The target is a PpiC domain-containing protein.

Target sequence: MTMKNEPDHIQVQHILIAFSGSLPGQPVKRNQEQARALAYDLLKQAQEGADFDALVRNYTDDQAPGIYGMSNLGVSPARGEYPRNQMVAAFGDTGFPLEVGQVGIADYDPRTSPYGWHIVKRLK

Starting minibinder: SEEEIKKLLNEMAEFIIEVAEKILDEEEKKVVKEKLKGKEVTFMHILIALKGVMKKLGLEKDYKKLHEELHEGVDEKEFLEEAKKKIKEKLQ

Predicted complex (target, then binder):
Amino acid sequence: MTMKNEPDHIQVQHILIAFSGSLPGQPVKRNQEQARALAYDLLKQAQEGADFDALVRNYTDDQAPGIYGMSNLGVSPARGEYPRNQMVAAFGDTGFPLEVGQVGIADYDPRTSPYGWHIVKRLK
Amino acid sequence: SEEEIKKLLNEMAEFIIEVAEKILDEEEKKVVKEKLKGKEVTFMHILIALKGVMKKLGLEKDYKKLHEELHEGVDEKEFLEEAKKKIKEKLQ
């Protein structure tokens, strides 16, 4: 769902917690239940003030540092930003409602978050 | 333009599927094809699949460097062309 009162531009950092069979060409041993448990544990740690950059380096199944600039729907991307619709839907759906410094989570969903769970921190 | 970006992503998806056919086992190929074939491909889908094939080819350090350059302002086209070049050189 696109919210009109959302910012035009954000920067987020994320941790991807994938599961067996969710990533092309990259073996991951944890199953979906284990991935969910780890993701929610990391969310809790992050919301309690853990060093988010360190959590990304230690846990992400994506590429550290995991920082992405995004432009909202219908907004021209600034240099180095991706249009929201060029990322997985859950990534933008979690990131754009966050306040700066706030951490949220995108649950795995085969259509909107197909690689696993994303713990998302809004940086700007 | 948006149309040019969509064409670029589709061409890159076809390239990645071709590489996967050569280097990945049957289960890994299935995941790549599921994520990339027969749908409107997003840049995020390309990034994740590209990391997978480059890692399999021993190009993880190259992917990391290219990914860092991308976040420093290198545009999507230049990133994808350089990644494609690295893969082709490895497969010679």

Every structure, gain, loss and neutral result described here is a computational estimate, not a measurement.

Problem: Binder Val31 rests against target Pro24, and binder His45 packs against and hydrogen-bonds to target Tyr115. What follows from changing valine 31 to glutamate and histidine 45 to glutamine?

Solution: The pair is predicted to be neutral, so the parent sequence, the best design so far, stays. Glu31 still meets Pro24, while Gln45 hardly reaches Tyr115. A new hydrogen bond from the binder's Ile48 backbone to target Gln26 may compensate.

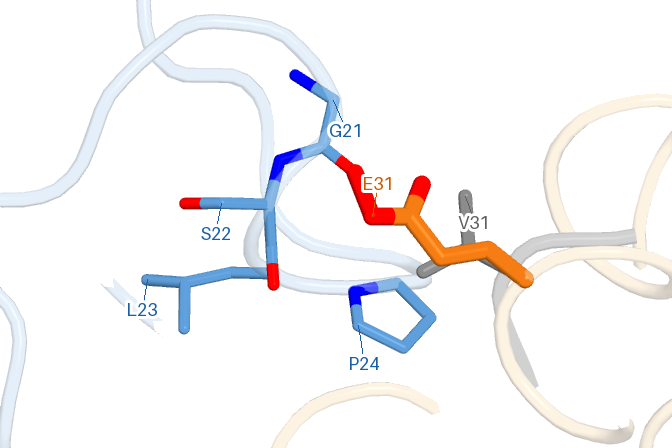
Valine 31 to glutamate near target Leu23 and Pro24, with the old side chain gray, the new one orange and target residues blue. Here and below, any dashes link polar atoms that lie close in one sampled model; the discussion ignores those that don't recur across predictions.

Problem: Binder Val32 touches target Pro24, and binder Gly73, in a loop, grazes target Arg79. How do valine 32 to tryptophan and glycine 73 to tryptophan fare?

Solution: They underperform in silico and are dropped. Trp32 meets Pro24 and Trp73 lies against Arg79, but binder Ile48 loses Pro24. The added bulk may disturb neighboring packing.

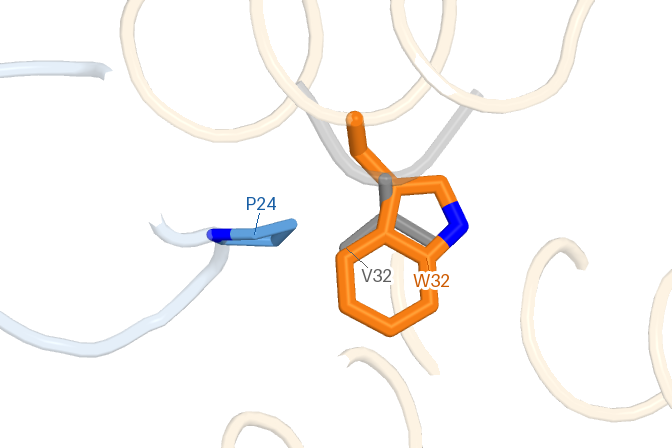
Valine 32 to tryptophan beside target Pro24.

Problem: Binder His71 sits against target Tyr68 and Tyr82, and binder Glu76 skims the latter. What about histidine 71 to methionine with glutamate 76 to tyrosine?

Solution: Predicted stability is about the same, and the parent sequence stands. Met71 keeps both tyrosines and Tyr76 packs against Tyr82, perhaps offsetting the lost hydrogen bond between binder His45 and target Tyr115.

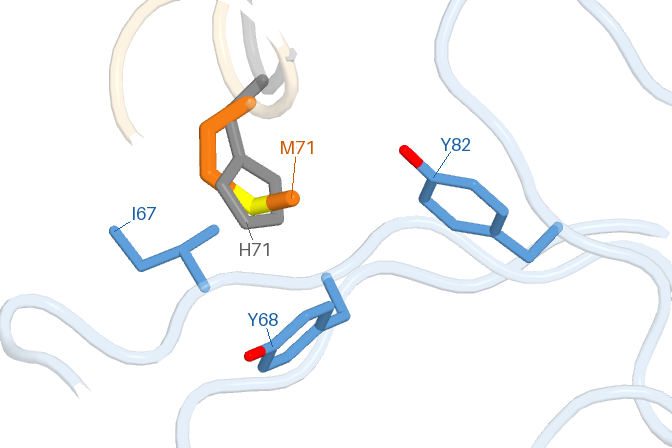
Histidine 71 to methionine among target Ile67, Tyr68 and Tyr82.

Problem: Leu9, in the binder's first helix, scarcely reaches target Gln86, while its loop residue Leu24 contacts target Gly25. What do leucine 9 to glutamine and leucine 24 to tyrosine do?

Solution: They are predicted to stabilize the complex, and both enter the parent sequence. Gln9 hydrogen-bonds to Gln86. Tyr24 covers target Pro24 and Gly25 and bonds to the Pro24 backbone. Either may help by satisfying polar groups that leucine cannot.

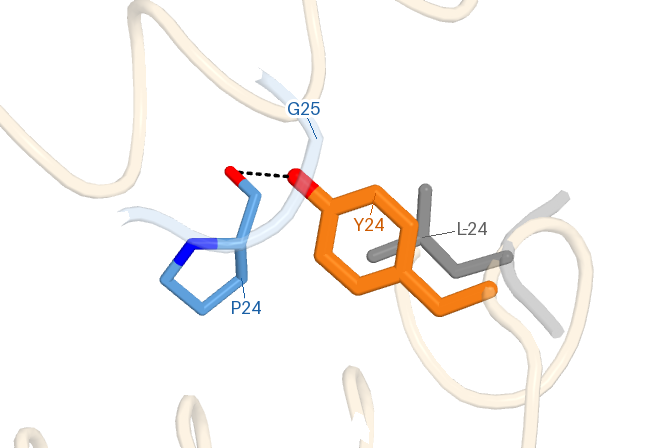
Leucine 24 to tyrosine beside target Pro24 and Gly25.

Problem: Gly52, in the binder's third helix, brushes target Pro24, Gly25 and Gln26, and binder Lys64 leans on target Gln63. How does the design respond to glycine 52 to tyrosine and lysine 64 to tyrosine?

Solution: The round is a predicted loss, and neither is kept. Tyr52 packs along that loop and hydrogen-bonds to target Gln26 and the Asp61 backbone, while Tyr64 retains Gln63. However, binder Lys51 loses its packing against Gln26, and binder His67 its bond to target Tyr68, suggesting that the new rings displace useful contacts.

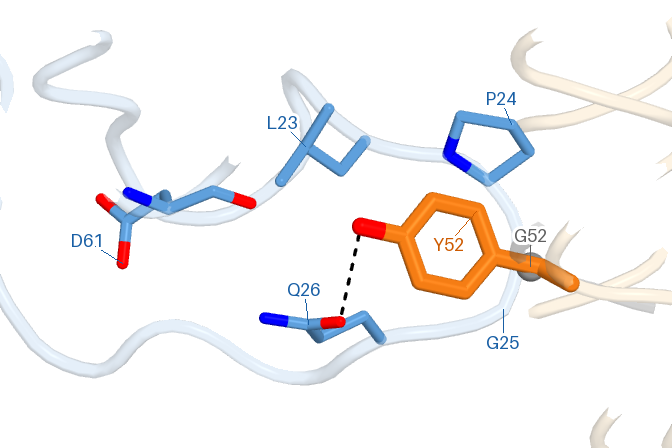
Glycine 52 to tyrosine near target Pro24, Gly25, Gln26 and Asp61.

Problem: Binder Phe43 contacts target Tyr82 and Gln86, bonding to the latter through its backbone, and binder Gly52 still skirts the target's Pro24 loop. What comes of phenylalanine 43 to histidine with glycine 52 to proline?

Solution: This pair is predicted to be deleterious and is discarded. His43 preserves the old contacts and Pro52 meets target Gly25, but binder His45 loses its bond to target Tyr115. Proline, lacking a backbone amide hydrogen, may distort the helix.

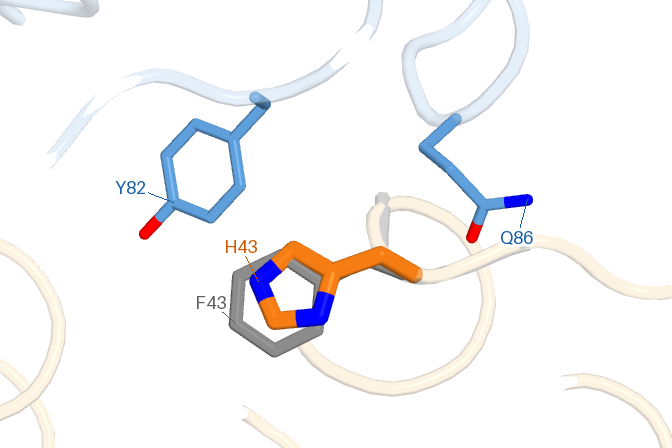
Phenylalanine 43 to histidine beside target Tyr82 and Gln86.

Problem: Binder Glu28 touches target Pro24 and bonds to the Gly25 backbone. Binder His71 touches target Ile67 and Tyr68 and bonds to the Ile67 backbone. What is the effect of glutamate 28 to aspartate and histidine 71 to alanine?

Solution: The prediction is neutral, leaving the parent sequence unchanged. Asp28 reproduces the glutamate's contacts, while Ala71 makes no lasting contact. His71 therefore seems dispensable in this setting.

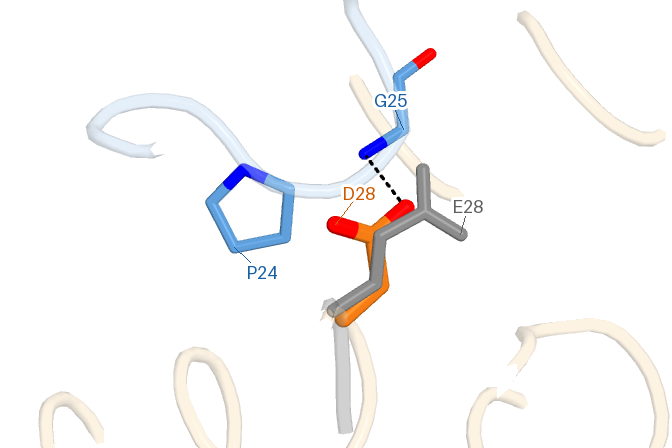
Glutamate 28 to aspartate beside target Pro24 and Gly25.

Problem: Binder Phe43 lies against target Tyr82 and Gln86, while binder His67 touches target Gln63 and hydrogen-bonds to Tyr68. Where do phenylalanine 43 to glutamine and histidine 67 to phenylalanine lead?

Solution: They bring a predicted gain and are carried forward. Gln43 keeps both partners, though its backbone-to-backbone bond with Gln86 goes. Phe67 packs against Gln63 and Tyr68, and binder Leu47 and His71 now engage Tyr82. Closer packing around the target's tyrosines may explain the gain.

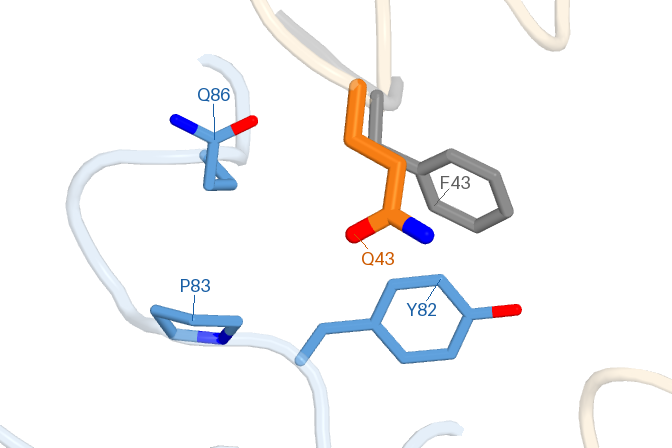
Phenylalanine 43 to glutamine near target Tyr82, Pro83 and Gln86.

Problem: Binder Met44 rests on target Met87 and shares a backbone hydrogen bond with Gln86. Binder Tyr63 only grazes target Gln63. What happens with methionine 44 to asparagine and tyrosine 63 to threonine?

Solution: The predicted loss is large, and both are rejected. Asn44 adds a bond to the target's Val88 backbone and Thr63 stays marginal, but binder Lys51 stops packing against target Gln26, and binder Phe67 leaves Gln63. Threonine, a poor helix former, may unsettle the fourth helix, though neither substitution is tested alone.

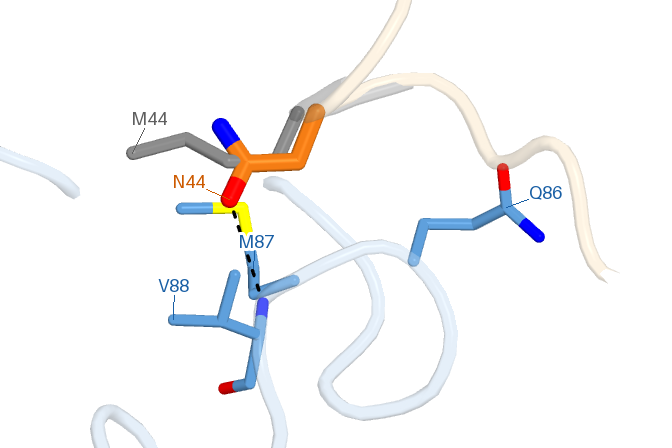
Methionine 44 to asparagine beside target Gln86, Met87 and Val88.

Problem: Binder Tyr24 and Val32 both contact target Pro24, with the tyrosine also bonding to its backbone. How do tyrosine 24 to phenylalanine and valine 32 to aspartate compare?

Solution: They are predicted to destabilize the complex and are set aside. Phe24, without the hydroxyl, loses Pro24 and keeps only target Gly25. Asp32 puts a charge against the nonpolar proline ring. Either could be costly.

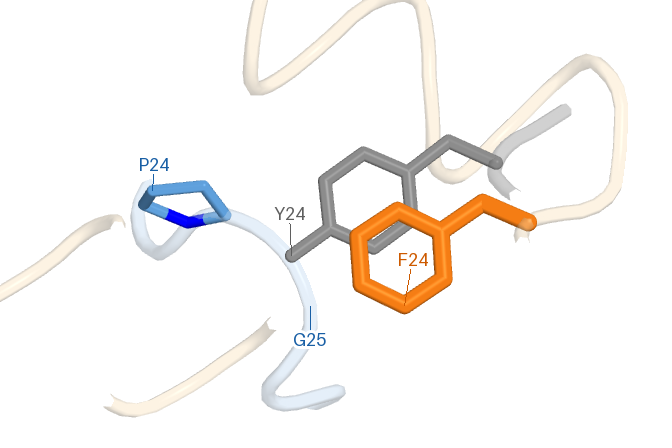
Tyrosine 24 to phenylalanine beside target Pro24 and Gly25.

Problem: Binder Met44 meets target Gln86 and Met87, and binder Phe67 meets target Gln63 and Tyr68. What results from methionine 44 to alanine with phenylalanine 67 to tryptophan?

Solution: The variant roughly ties in silico, so the parent sequence remains. Ala44 keeps both partners, suggesting that a long side chain is optional there. Trp67 also reaches target Pro65 and Gly66 and bonds to Tyr68, yet these additions bring no evident benefit.

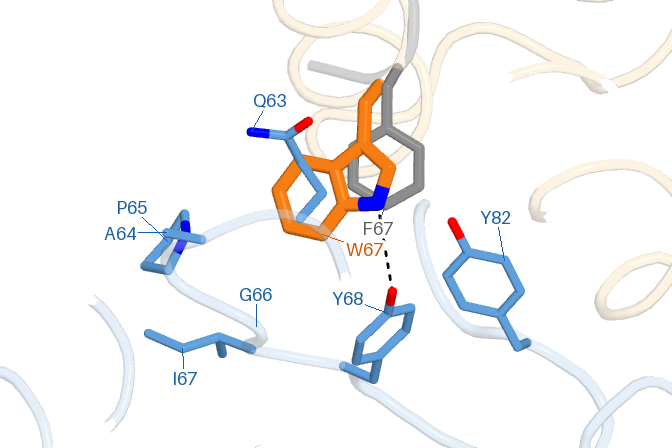
Phenylalanine 67 to tryptophan near target Gln63, Pro65, Gly66 and Tyr68.

Problem: With binder Met44 still on target Gln86 and Met87, and binder Phe67 on target Gln63 and Tyr68, what about methionine 44 to glutamine and phenylalanine 67 to methionine?

Solution: This design outperforms in silico and becomes the parent sequence. Gln44 keeps the old contacts, packs against target Val88 and bonds to its backbone. Met67 touches only Gln63. Glutamine's combination of reach and polarity may help, but the credit belongs to the pair.

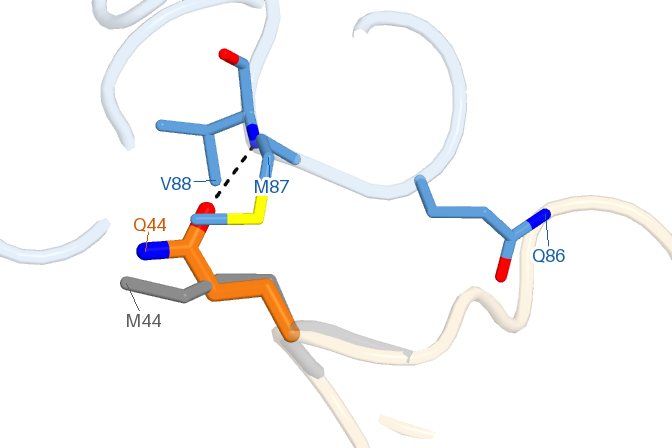
Methionine 44 to glutamine beside target Gln86, Met87 and Val88.

Problem: Binder Val31 contacts target Pro24, and binder His45 packs and bonds with target Tyr115. What do valine 31 to glutamine and histidine 45 to phenylalanine bring?

Solution: A predicted loss rules them out. Gln31 adds target Gly21 and a bond to the Gly25 backbone, but Phe45 nearly loses Tyr115, and binder Gln9 and Gln43 lose bonds to target Gln86. Histidine's polar ring may help seat this region.

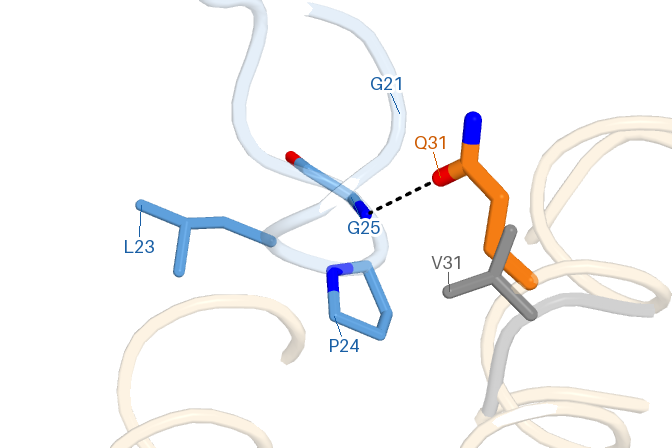
Valine 31 to glutamine near target Gly21, Leu23, Pro24 and Gly25.

Problem: Binder Val31 rests on target Pro24, which binder Ala49 only brushes. What if valine 31 to glutamine comes with alanine 49 to glutamine?

Solution: The pair is predicted to be strongly deleterious and is not kept. Both glutamines touch Pro24, and Gln49 bonds to target Tyr115. Binder Lys35 and Ile48, however, lose their bonds to target Pro114 and Gln26, respectively. Position 49 may have too little room for glutamine.

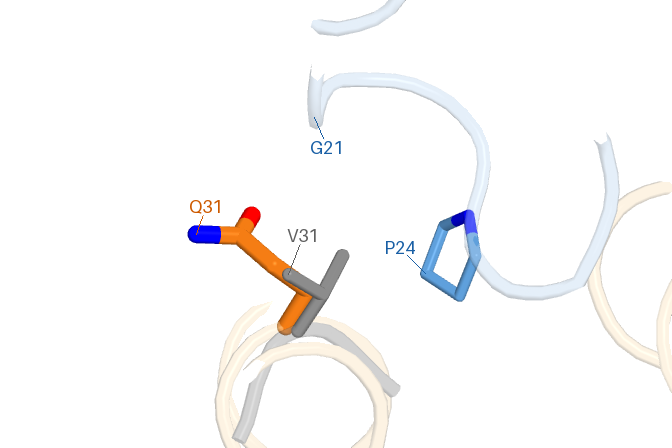
Valine 31 to glutamine near target Gly21 and Pro24.

Problem: Binder Gln44 engages target Gln86, Met87 and Val88, while binder Lys64 now hardly meets target Gln63. How do glutamine 44 to serine and lysine 64 to glutamate perform?

Solution: They are predicted to be neutral, and the parent sequence holds. Ser44 bonds to the Gln86 and Val88 backbones and touches Met87, apparently standing in for glutamine. Glu64 remains peripheral.

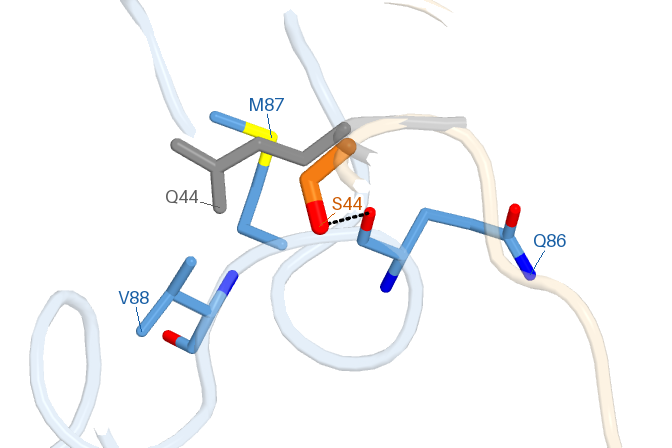
Glutamine 44 to serine beside target Gln86, Met87 and Val88.

Problem: In the binder's third helix, His45 packs and bonds with target Tyr115, and Leu47 lies against target Tyr82. What follows from histidine 45 to methionine and leucine 47 to phenylalanine?

Solution: The variant underperforms by a wide margin in silico and is dropped. Met45 scarcely reaches Tyr115, while Phe47 retains Tyr82. Glutamine at 45 also gives up Tyr115 in a neutral round, so that loss alone is an incomplete explanation, and the larger ring at 47 may fit poorly.

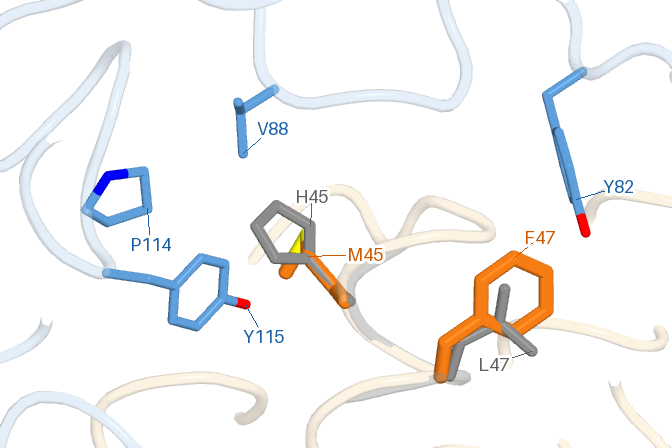
Histidine 45 to methionine and leucine 47 to phenylalanine near target Tyr82, Val88, Pro114 and Tyr115.

The best design carries Gln9, Tyr24, Gln43, Gln44 and Met67. It far outperforms the start in silico, and its interface is modelled with confidence.

Final sequence: SEEEIKKLQNEMAEFIIEVAEKIYDEEEKKVVKEKLKGKEVTQQHILIALKGVMKKLGLEKDYKKLMEELHEGVDEKEFLEEAKKKIKEKLQ

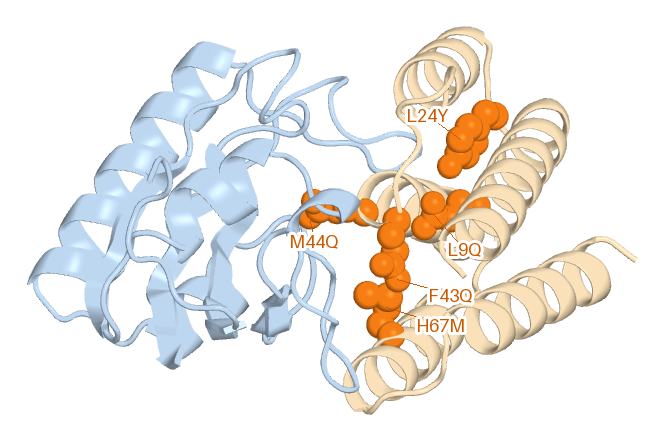
The final complex, with the target pale blue, the binder pale orange and side chains that differ from the start as orange spheres.

The predictions favor a binder that offers polar partners to target Gln86 and the Val88 backbone. That means glutamine at binder positions 9 and 43, and glutamine or serine at 44. Against target Pro24 and Gly25, they favor tyrosine at 24 and a compact nonpolar side chain at 32. Binder His45 and Lys35 hold target Tyr115 and Pro114, binder Leu47 and Leu70 cover target Tyr82, and binder Lys51 bridges target Gln26 and Asp62. A hydrophobic residue at binder position 67 suits target Gln63, while position 71 tolerates change.

Because the substitutions come in pairs, individual preferences remain inferences. The predictions disfavor designs with more bulk at binder positions 47 or 49, tyrosine or proline at 52, tryptophan or aspartate at 32, phenylalanine or methionine at 45, or Asn44 together with Thr63. Added contacts do not ensure a predicted gain, particularly when neighboring residues lose theirs.